How can an antibody grip a surface that mixes acidic and basic side chains with aromatic rings and polar loop backbone? Covering such groups displaces water, so the binder must offer suitable partners in exchange. This is the problem posed by a site on a peptidase S24/S26A/S26B/S26C domain-containing protein from Halomonas. All structures and binding effects described here are computed, and none is measured.

Target sequence: MSHTITRRNTYALRIRGDRMRDCNLFDGDVIIIHRHQHDAHQETAVATINQREVALKQLSISRLGIHLWPEDAAMPEVFLHNCDIQVLGMVMGVAHHATETRHH

Starting antibody Fv: VH: QVQLVQSGGGLVQPGGSLRVSCAASGFTFELEIMDWVRQAPGKGFEWVGRSLLFNNNVTTEYAASVRGRFTISRHTSEDLLYLELNTVKTEDTAVYFCARRRPPSPSSPSGFTALAIWGQGTMVTVSS VL: DIQMTQSPSSVSASVGDRVIITCRASQGISSWLAWYQQKPGRAPRLLIYDASNLQSGVPSRFSGRGSGTEFTLTINSLQPEDFATYYCQQSYSRPYTFGGGTKVEIK

Folding the sequences together gives this model.
Amino acid sequence: MSHTITRRNTYALRIRGDRMRDCNLFDGDVIIIHRHQHDAHQETAVATINQREVALKQLSISRLGIHLWPEDAAMPEVFLHNCDIQVLGMVMGVAHHATETRHH
Amino acid sequence: QVQLVQSGGGLVQPGGSLRVSCAASGFTFELEIMDWVRQAPGKGFEWVGRSLLFNNNVTTEYAASVRGRFTISRHTSEDLLYLELNTVKTEDTAVYFCARRRPPSPSSPSGFTALAIWGQGTMVTVSS
Amino acid sequence: DIQMTQSPSSVSASVGDRVIITCRASQGISSWLAWYQQKPGRAPRLLIYDASNLQSGVPSRFSGRGSGTEFTLTINSLQPEDFATYYCQQSYSRPYTFGGGTKVEIK
């Protein structure tokens, strides 16, 4: 049986070490990635870095790490290598049969 | 051997269309960031755009000078990357190169933006 | 757009000379700069990435320095195969722009 078409995932990462400092990412910084799959072929993603939201044109997760491709052309592309991050957690949302609570 | 072999190009009139192709040899385009760069005769280089193939989706970005006129696409089963030039102008006359970026590395996490492997180039001439 | 300015536009040099090429960015680009070598009729070859890292297969006589807005490529002892045009490129912000080039010629 397949899961629902609509899905939300949240990933929390901590920057480990100082190799990313040239991208203004410092040891201990926390990145929250909100990933929302609207249907089987469409996806949006936003990264929150130090309380600032960064809309992403592409988010790619591979065995080497995570590629963040910002919508804003003035912002650099970032590759978070696995050894430069600590995964703090992941939360999956199930949308088709899930009860979503909205604040009104 | 890892190579990029280009084909297509040639003469096209202003307002016309033309396609340039780039074939991978010794690797596949999946998860590879591929760039297009052009060089006008006797001039320096201009970045044209880039693409990434992930889960059968191609995400692209273009330089403003070509946005809306050029399209980067690919044939998913053949490791072919295309640059389609539409509504061409005389200013588009150049040698067009496809290029593959360096892989990410712990020793240089940001070095993945450099263009490590280049195709041989394809001449496109826009002339009445 | 970030403008990249190379100097000199050309240099005449002899085998064995030290050659220094400068690239300046119109804004800070951290270390997101690459150097390329191009011979006539050929595709460019990557020499230096991330401002100072030597690409595999490139001779150690090539070195890069700099961060922020000012960068240099040094060829420590020029060899006959080094007569070419050299370009810098920033990749900090799109569009990824190149310098105008520096032609290294035999004296």
């Amino acid at each position: 049986m397949s899961h629902t078409i609509t899905r939300r995932n949240t990933y929390a990462l901590r920057i480990r070490g100082d190799r990313m400092r040239d991208c203004n990412l410092f040891d201990g910084d926390v990145i929250i990635i909100h990933r929302h799959q609207h249907d089987a072929h469409q996806e949006t993603a936003v990264a929150t870095i130090n309380q600032r939201e960064v809309a992403l044109k592409q988010l790619s997760i591979s065995r080497l790490g995570i590629h963040l491709w910002p919508e804003d052309a003035a912002m650099p592309e970032v590759f978070l290598h696995n050894c430069d991050i600590q995964v703090l957690g992941m939360v999956m949302g199930v949308a088709h049969h899930a009860t979503e609570t909205r604040h009104h | 051997q890892v190579q990029l072999v280009q084909s297509g190009g040639g003469l096209v009139q202003p307002g016309g269309s033309l396609r340039v192709s780039c074939a991978a040899s010794g690797f596949t385009f999946e998860l590879e960031i591929m760039d297009w760069v052009r060089q006008a005769p006797g001039k320096g280089f201009e970045w044209v755009g880039r693409s990434l193939l992930f889960n059968n989706n191609v995400t692209t970005e273009y330089a403003a000078s070509v946005r809306g006129r050029f399209t980067i696409s690919r044939h998913t089963s053949e490791d072919l990357l295309y640059l389609e030039l539409n509504t061409v102008k005389t200013e588009d006359t150049a040698v067009y190169f496809c290029a593959r970026r360096r892989p990410p590395s712990p020793s240089s996490p940001s070095g993945f933006t450099a263009l490590a492997i280049w195709g041989q180039g394809t001449m496109v001439t826009v002339s009445s | 757009d970030i403008q990249m300015t190379q100097s000199p536009s050309s240099v005449s040099a002899s085998v064995g000379d030290r050659v220094i090429i400068t690239c300046r960015a119109s804004q800070g680009i951290s270390s997101w700069l690459a150097w390329y070598q191009q011979k006539p009729g050929r595709a460019p070859r990557l020499l230096i990435y991330d401002a100072s890292n030597l690409q595999s297969g490139v001779p150690s006589r090539f070195s890069g320095r700099g961060s922020g807005t000012e960068f240099t490529l040094t060829i420590n002892s020029l060899q006959p195969e080094d007569f070419a045009t050299y370009y810098c490129q920033q990749s900090y912000s799109r569009p990824y722009t190149f310098g105008g080039g520096t032609k290294v010629e035999i004296k």

Numbering runs sequentially along each chain rather than by an antibody scheme. Antibody residues are marked heavy-chain or light-chain, and unmarked residues belong to the target.

What does light-chain R94→H, in CDR-L3, do to the starting design?

Result: The mutant underperforms badly in silico and is dropped. Arginine hydrogen-bonds to the backbone of P70, D72 and M75, and meets A73 through both packing and a backbone-to-backbone hydrogen bond. With histidine, no reliable binding pose emerges. Its shorter, mostly neutral side chain probably cannot reach and satisfy the same loop carbonyls.

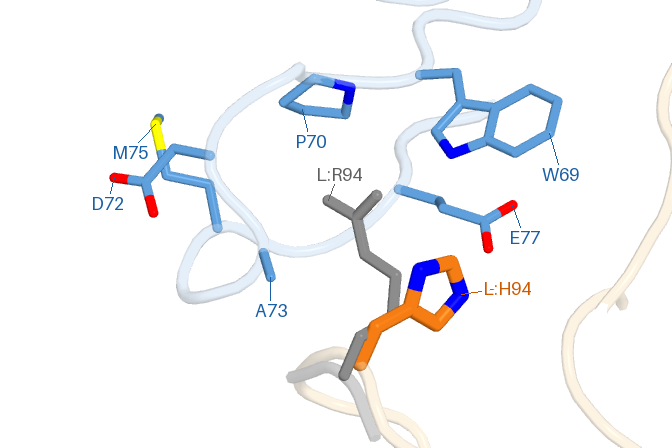
Light-chain R94→H overlaid on the earlier pose, with the old side chain gray, the new one orange, and target residues including P70, D72 and M75 blue. Each close-up shows one of several predicted models, with close polar atoms joined by dashes; the discussion ignores those that don't recur across predictions.

How does a nonpolar residue fare there, in light-chain R94→L?

Result: It falls far below the starting design in silico, and the antibody cannot be placed with confidence. Leucine has no side-chain hydrogen-bond donor, which likely leaves the target loop without a partner.

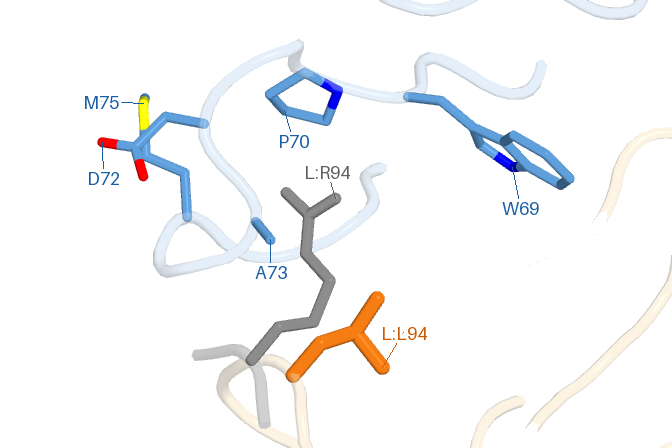
Light-chain R94→L beside target P70, D72, A73 and M75.

What about a large aromatic residue, light-chain R94→W?

Result: This also underperforms by a wide computed margin, so arginine stays. The pose is uncertain, but a rigid indole with a lone donor seems a poor substitute for a flexible, charged group that donates in several directions.

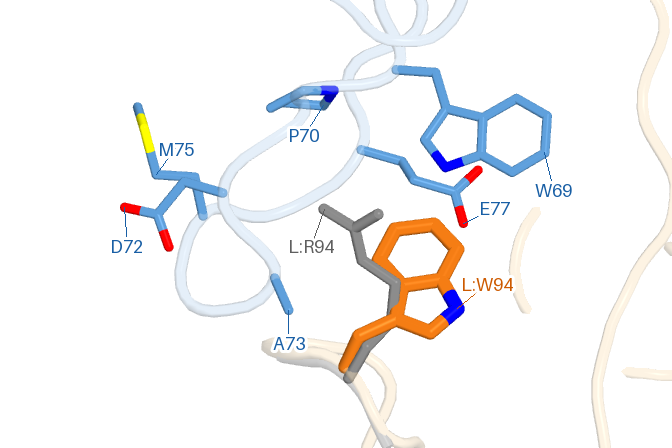
Light-chain R94→W superimposed on the earlier pose, near target W69, P70, D72 and M75.

What follows from heavy-chain P109→F in CDR-H3?

Result: The mutant ties with the starting design in silico and is not kept. Proline only grazes R19 and M20, whereas phenylalanine lies against M20, C23 and V78, and heavy-chain L31 gains contact with H67. The added packing brings no evident predicted benefit.

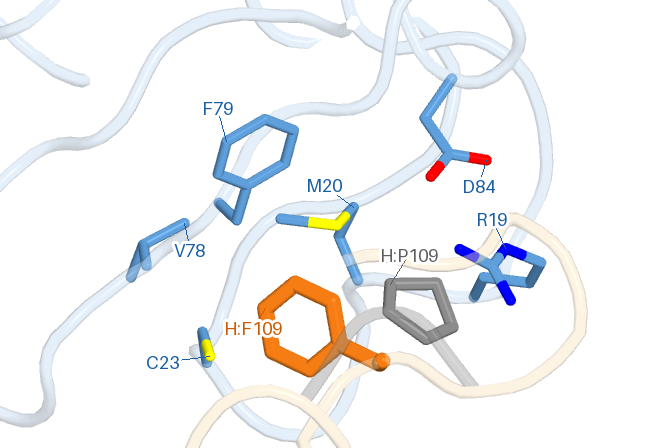
Heavy-chain P109→F among target R19, M20, C23 and V78.

How does the design respond to heavy-chain R101→N, also in CDR-H3?

Result: It underperforms severely in silico, and the change is rejected. Arginine forms a salt bridge with E77, while the asparagine mutant has no dependable pose. A short, neutral amide presumably lacks both the reach and the charge for this carboxylate.

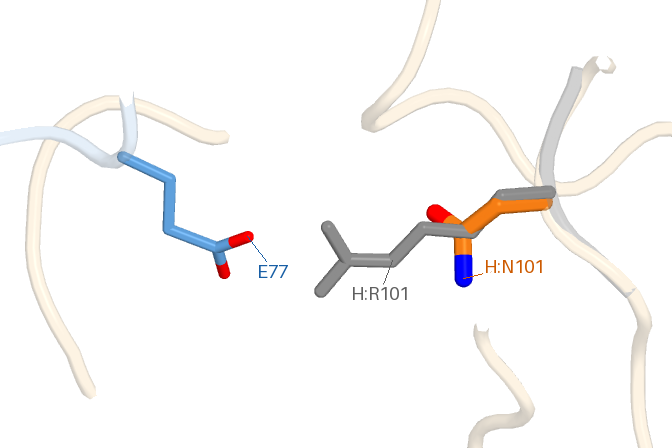
Heavy-chain R101→N overlaid on the earlier pose, with target E77.

What is the effect of an added methyl group in CDR-L3, light-chain S93→T?

Result: The mutant outperforms the starting design in silico and becomes the running best. Threonine rests against A74 just as serine does, and neighbouring light-chain Y92 gains a hydrogen bond to the D22 backbone. The branched side chain may help by steadying the loop.

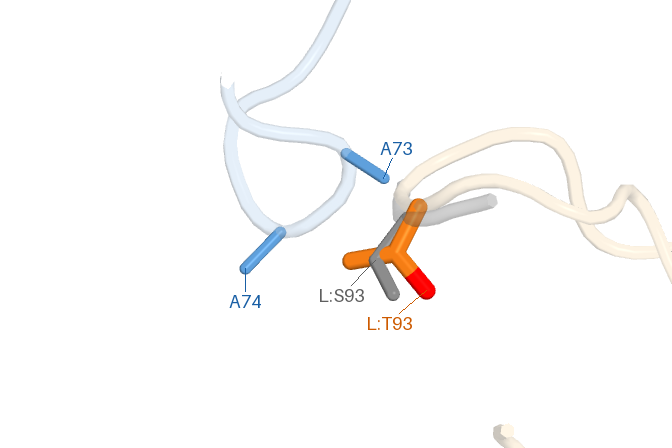
Light-chain S93→T next to target A73 and A74.

With that threonine carried forward, what does heavy-chain F112→I do in CDR-H3?

Result: It greatly underperforms the running best in silico. Phenylalanine nestles against H67, E77, V78 and F79, and isoleucine yields no trustworthy pose. Hydrophobicity alone appears insufficient where a flat ring fits.

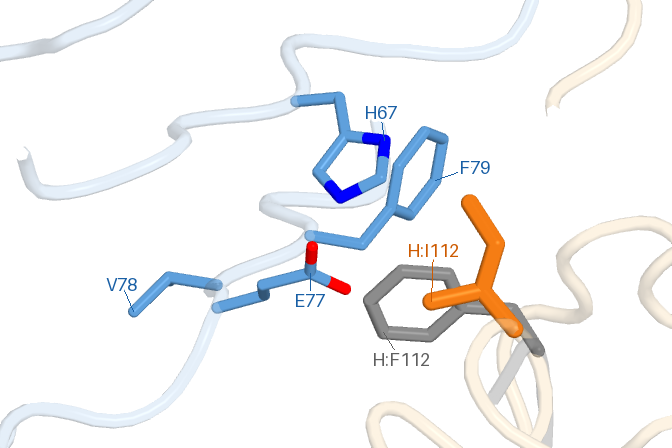
Heavy-chain F112→I facing target H67, E77, V78 and F79.

And a more flexible side chain, heavy-chain F112→M?

Result: Computed performance again drops steeply, with no convincing pose, so phenylalanine remains. Methionine can bend but offers no aromatic face, which supports the inference that the patch around H67 and F79 prefers a ring.

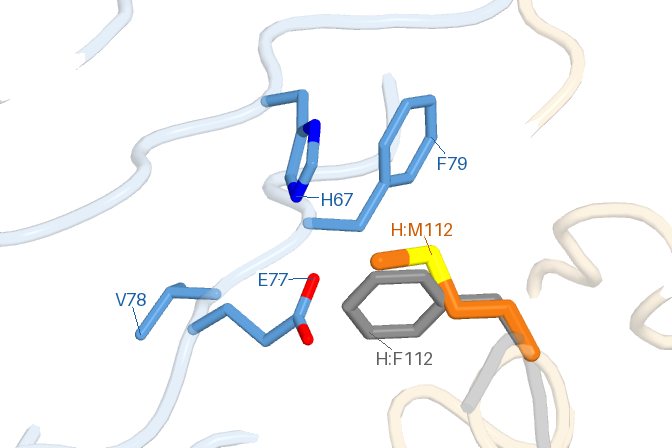
Heavy-chain F112→M with target H67, E77, V78 and F79.

How does light-chain R94→W behave with light-chain T93 beside it?

Result: In silico it underperforms the running best by far and is discarded. Arginine here still hydrogen-bonds to the P70 and D72 backbone and holds A73, while tryptophan again leaves the pose unresolved. The neighbouring threonine does not rescue it.

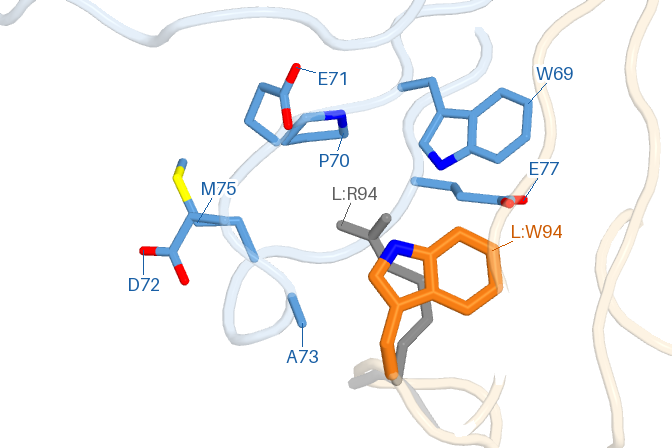
Light-chain R94→W laid over the earlier pose, near target P70, E71, D72 and A73.

What comes of a smaller ring in CDR-L1, light-chain W32→F?

Result: This mutant outperforms the running best in silico and replaces it. Phenylalanine preserves the packing against C23 and P76, and heavy-chain P109 gains contact with M20. Around D22, light-chain S31 gains a hydrogen bond, light-chain Y92 loses its own, and light-chain S30 trades packing and a side-chain bond for a bond to the backbone. The smaller ring may let nearby residues settle more favorably.

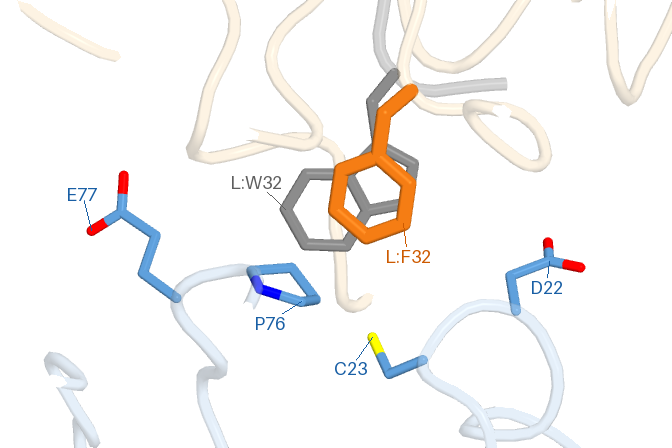
Light-chain W32→F beside target D22, C23, P76 and E77.

With both light-chain changes in place, what does heavy-chain R50→A do in CDR-H2?

Result: It outperforms in silico and becomes the running best. The arginine's salt bridge to E77 disappears, and its packing against W69 dwindles to a light touch. Meanwhile heavy-chain F29 gains contact with L64, and heavy-chain F54 with S62. Since heavy-chain R101 already pairs with E77, another bulky cation may cost more in crowding or lost hydration than it returns.

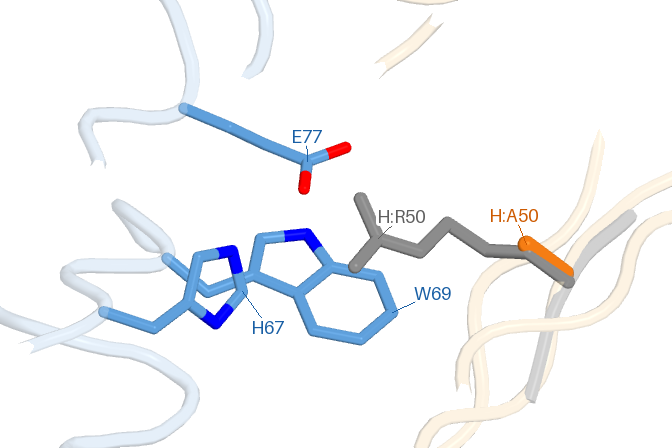
Heavy-chain R50→A near target H67, W69 and E77.

How does an acid in CDR-H3, heavy-chain P106→D, compare?

Result: The mutant is about level with the running best in silico and is not adopted. Proline sits against H81 and C83 and hydrogen-bonds through its backbone to R19, whereas aspartate makes no lasting target contact. The contacts do not explain why this loss is tolerated.

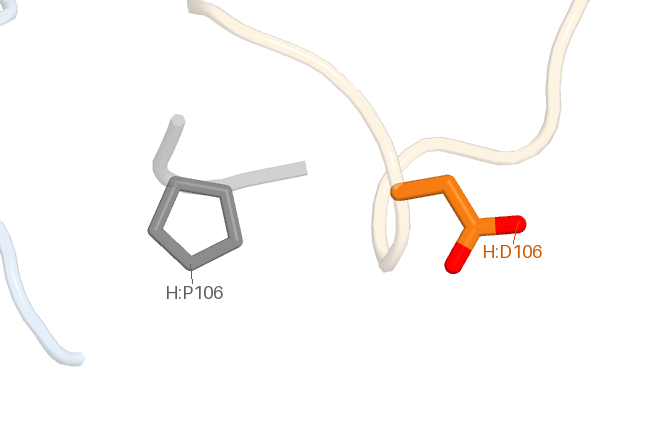
Heavy-chain P106→D, with the old binder overlaid on the new pose and no target residue close enough to draw.

What happens with light-chain Y92→M in CDR-L3?

Result: Predicted performance hardly moves, and tyrosine stays. Either side chain leans on P76, suggesting that this contact does not require a ring. Light-chain R94 also regains its hydrogen bond to the M75 backbone, without a clear benefit.

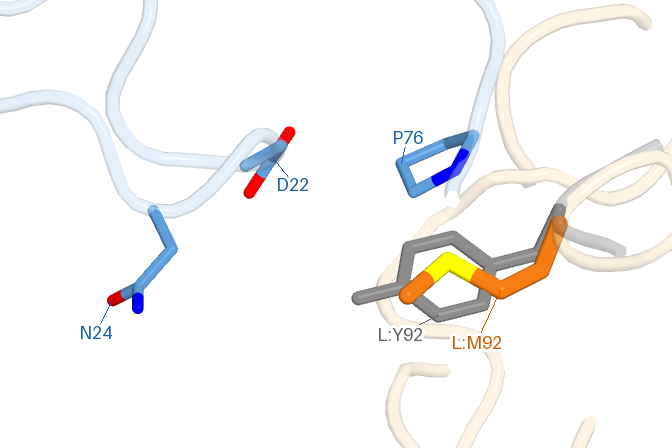
Light-chain Y92→M near target D22, N24 and P76.

Where does light-chain R94→I leave the design?

Result: It underperforms heavily in silico and is set aside. Isoleucine merely brushes A73, and the hydrogen bonds to P70, D72 and A73 vanish. Like the histidine, leucine and tryptophan mutants, it points to a need for arginine's reach and donors.

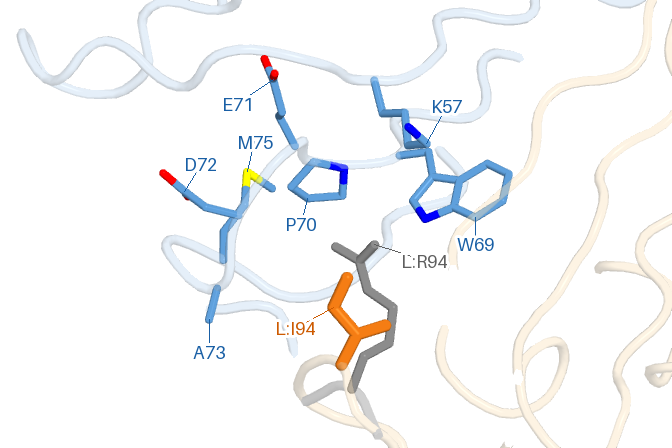
Light-chain R94→I alongside target P70, D72, A73 and M75.

What does a small polar residue do in CDR-H2, with heavy-chain F54→T?

Result: The computed outcome is a draw, so the running best stands. Phenylalanine's packing along S60, I61 and S62 gives way to a hydrogen bond with Q58. Heavy-chain L31 gains contact with F79, while heavy-chain F29 leaves L64 and heavy-chain E30 loses its bond to the R63 backbone. These gains and losses may cancel.

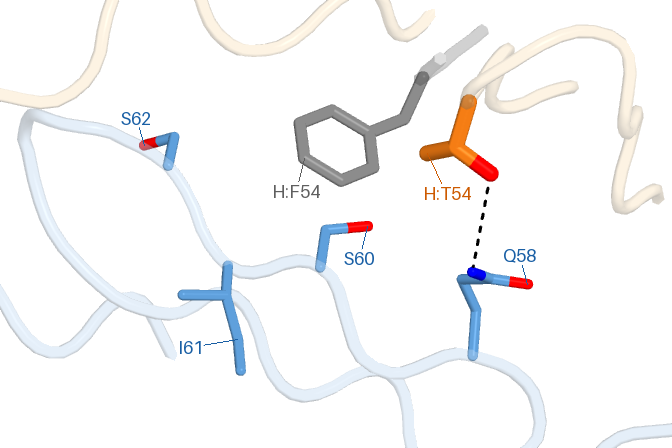
Heavy-chain F54→T beside target Q58, S60, I61 and S62.

How does heavy-chain L52→A, in the same loop, fare?

Result: It roughly matches the running best in silico and is not carried forward. Alanine keeps leucine's contact with W69 but loses Q58, and light-chain R94 picks up the M75 backbone bond. The extra bulk of leucine seems dispensable.

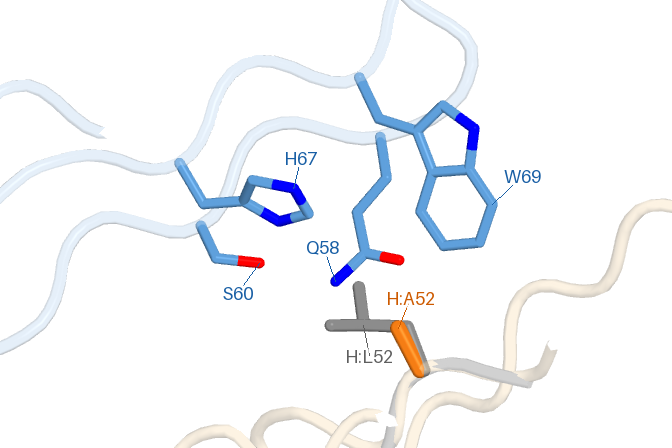
Heavy-chain L52→A with target Q58, S60, H67 and W69.

What is the effect of a longer polar side chain in CDR-H2, heavy-chain T59→Q?

Result: There is little difference in silico, and threonine is retained. Glutamine still lies against K57, Q58 and W69 but lacks the hydrogen bond to Q58, which therefore appears nonessential. Light-chain R94 gains the M75 backbone bond, while heavy-chain F29, F54 and P106 lose contact with target L64, S62 and C83, respectively.

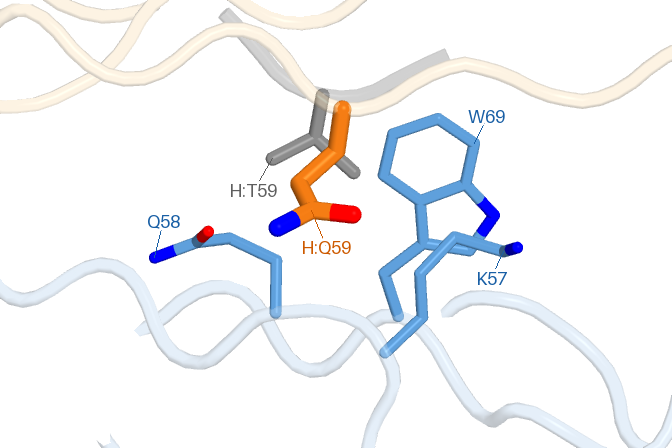
Heavy-chain T59→Q against target K57, Q58 and W69.

The overall best design carries light-chain S93→T + light-chain W32→F + heavy-chain R50→A. It far outperforms the starting design in silico, and its interface is predicted with confidence.

Final sequence: VH: QVQLVQSGGGLVQPGGSLRVSCAASGFTFELEIMDWVRQAPGKGFEWVGASLLFNNNVTTEYAASVRGRFTISRHTSEDLLYLELNTVKTEDTAVYFCARRRPPSPSSPSGFTALAIWGQGTMVTVSS VL: DIQMTQSPSSVSASVGDRVIITCRASQGISSFLAWYQQKPGRAPRLLIYDASNLQSGVPSRFSGRGSGTEFTLTINSLQPEDFATYYCQQSYTRPYTFGGGTKVEIK

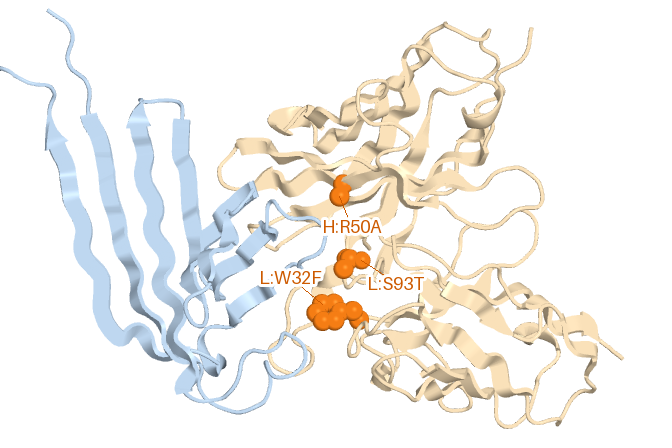
The whole final complex, with the target pale blue, the binder pale orange and the side chains that differ from the start as orange spheres.

For this target, the predictions favor three anchors: arginine at light-chain 94 to bond with the backbone around P70 and D72, arginine at heavy-chain 101 to pair with E77, and phenylalanine at heavy-chain 112 to cover H67, V78 and F79. Every replacement tried at these positions is predicted to be very costly and is best avoided.

Around the anchors, the predictions favor threonine at light-chain 93 against A74, phenylalanine over tryptophan at light-chain 32 against C23 and P76, and alanine at heavy-chain 50 over another arginine near E77. Heavy-chain positions 52, 54, 59, 106 and 109 and light-chain 92 each tolerate the one change tried, without gain. Extra contact alone does not ensure better predicted binding, and a smaller side chain can serve better as long as the anchors remain.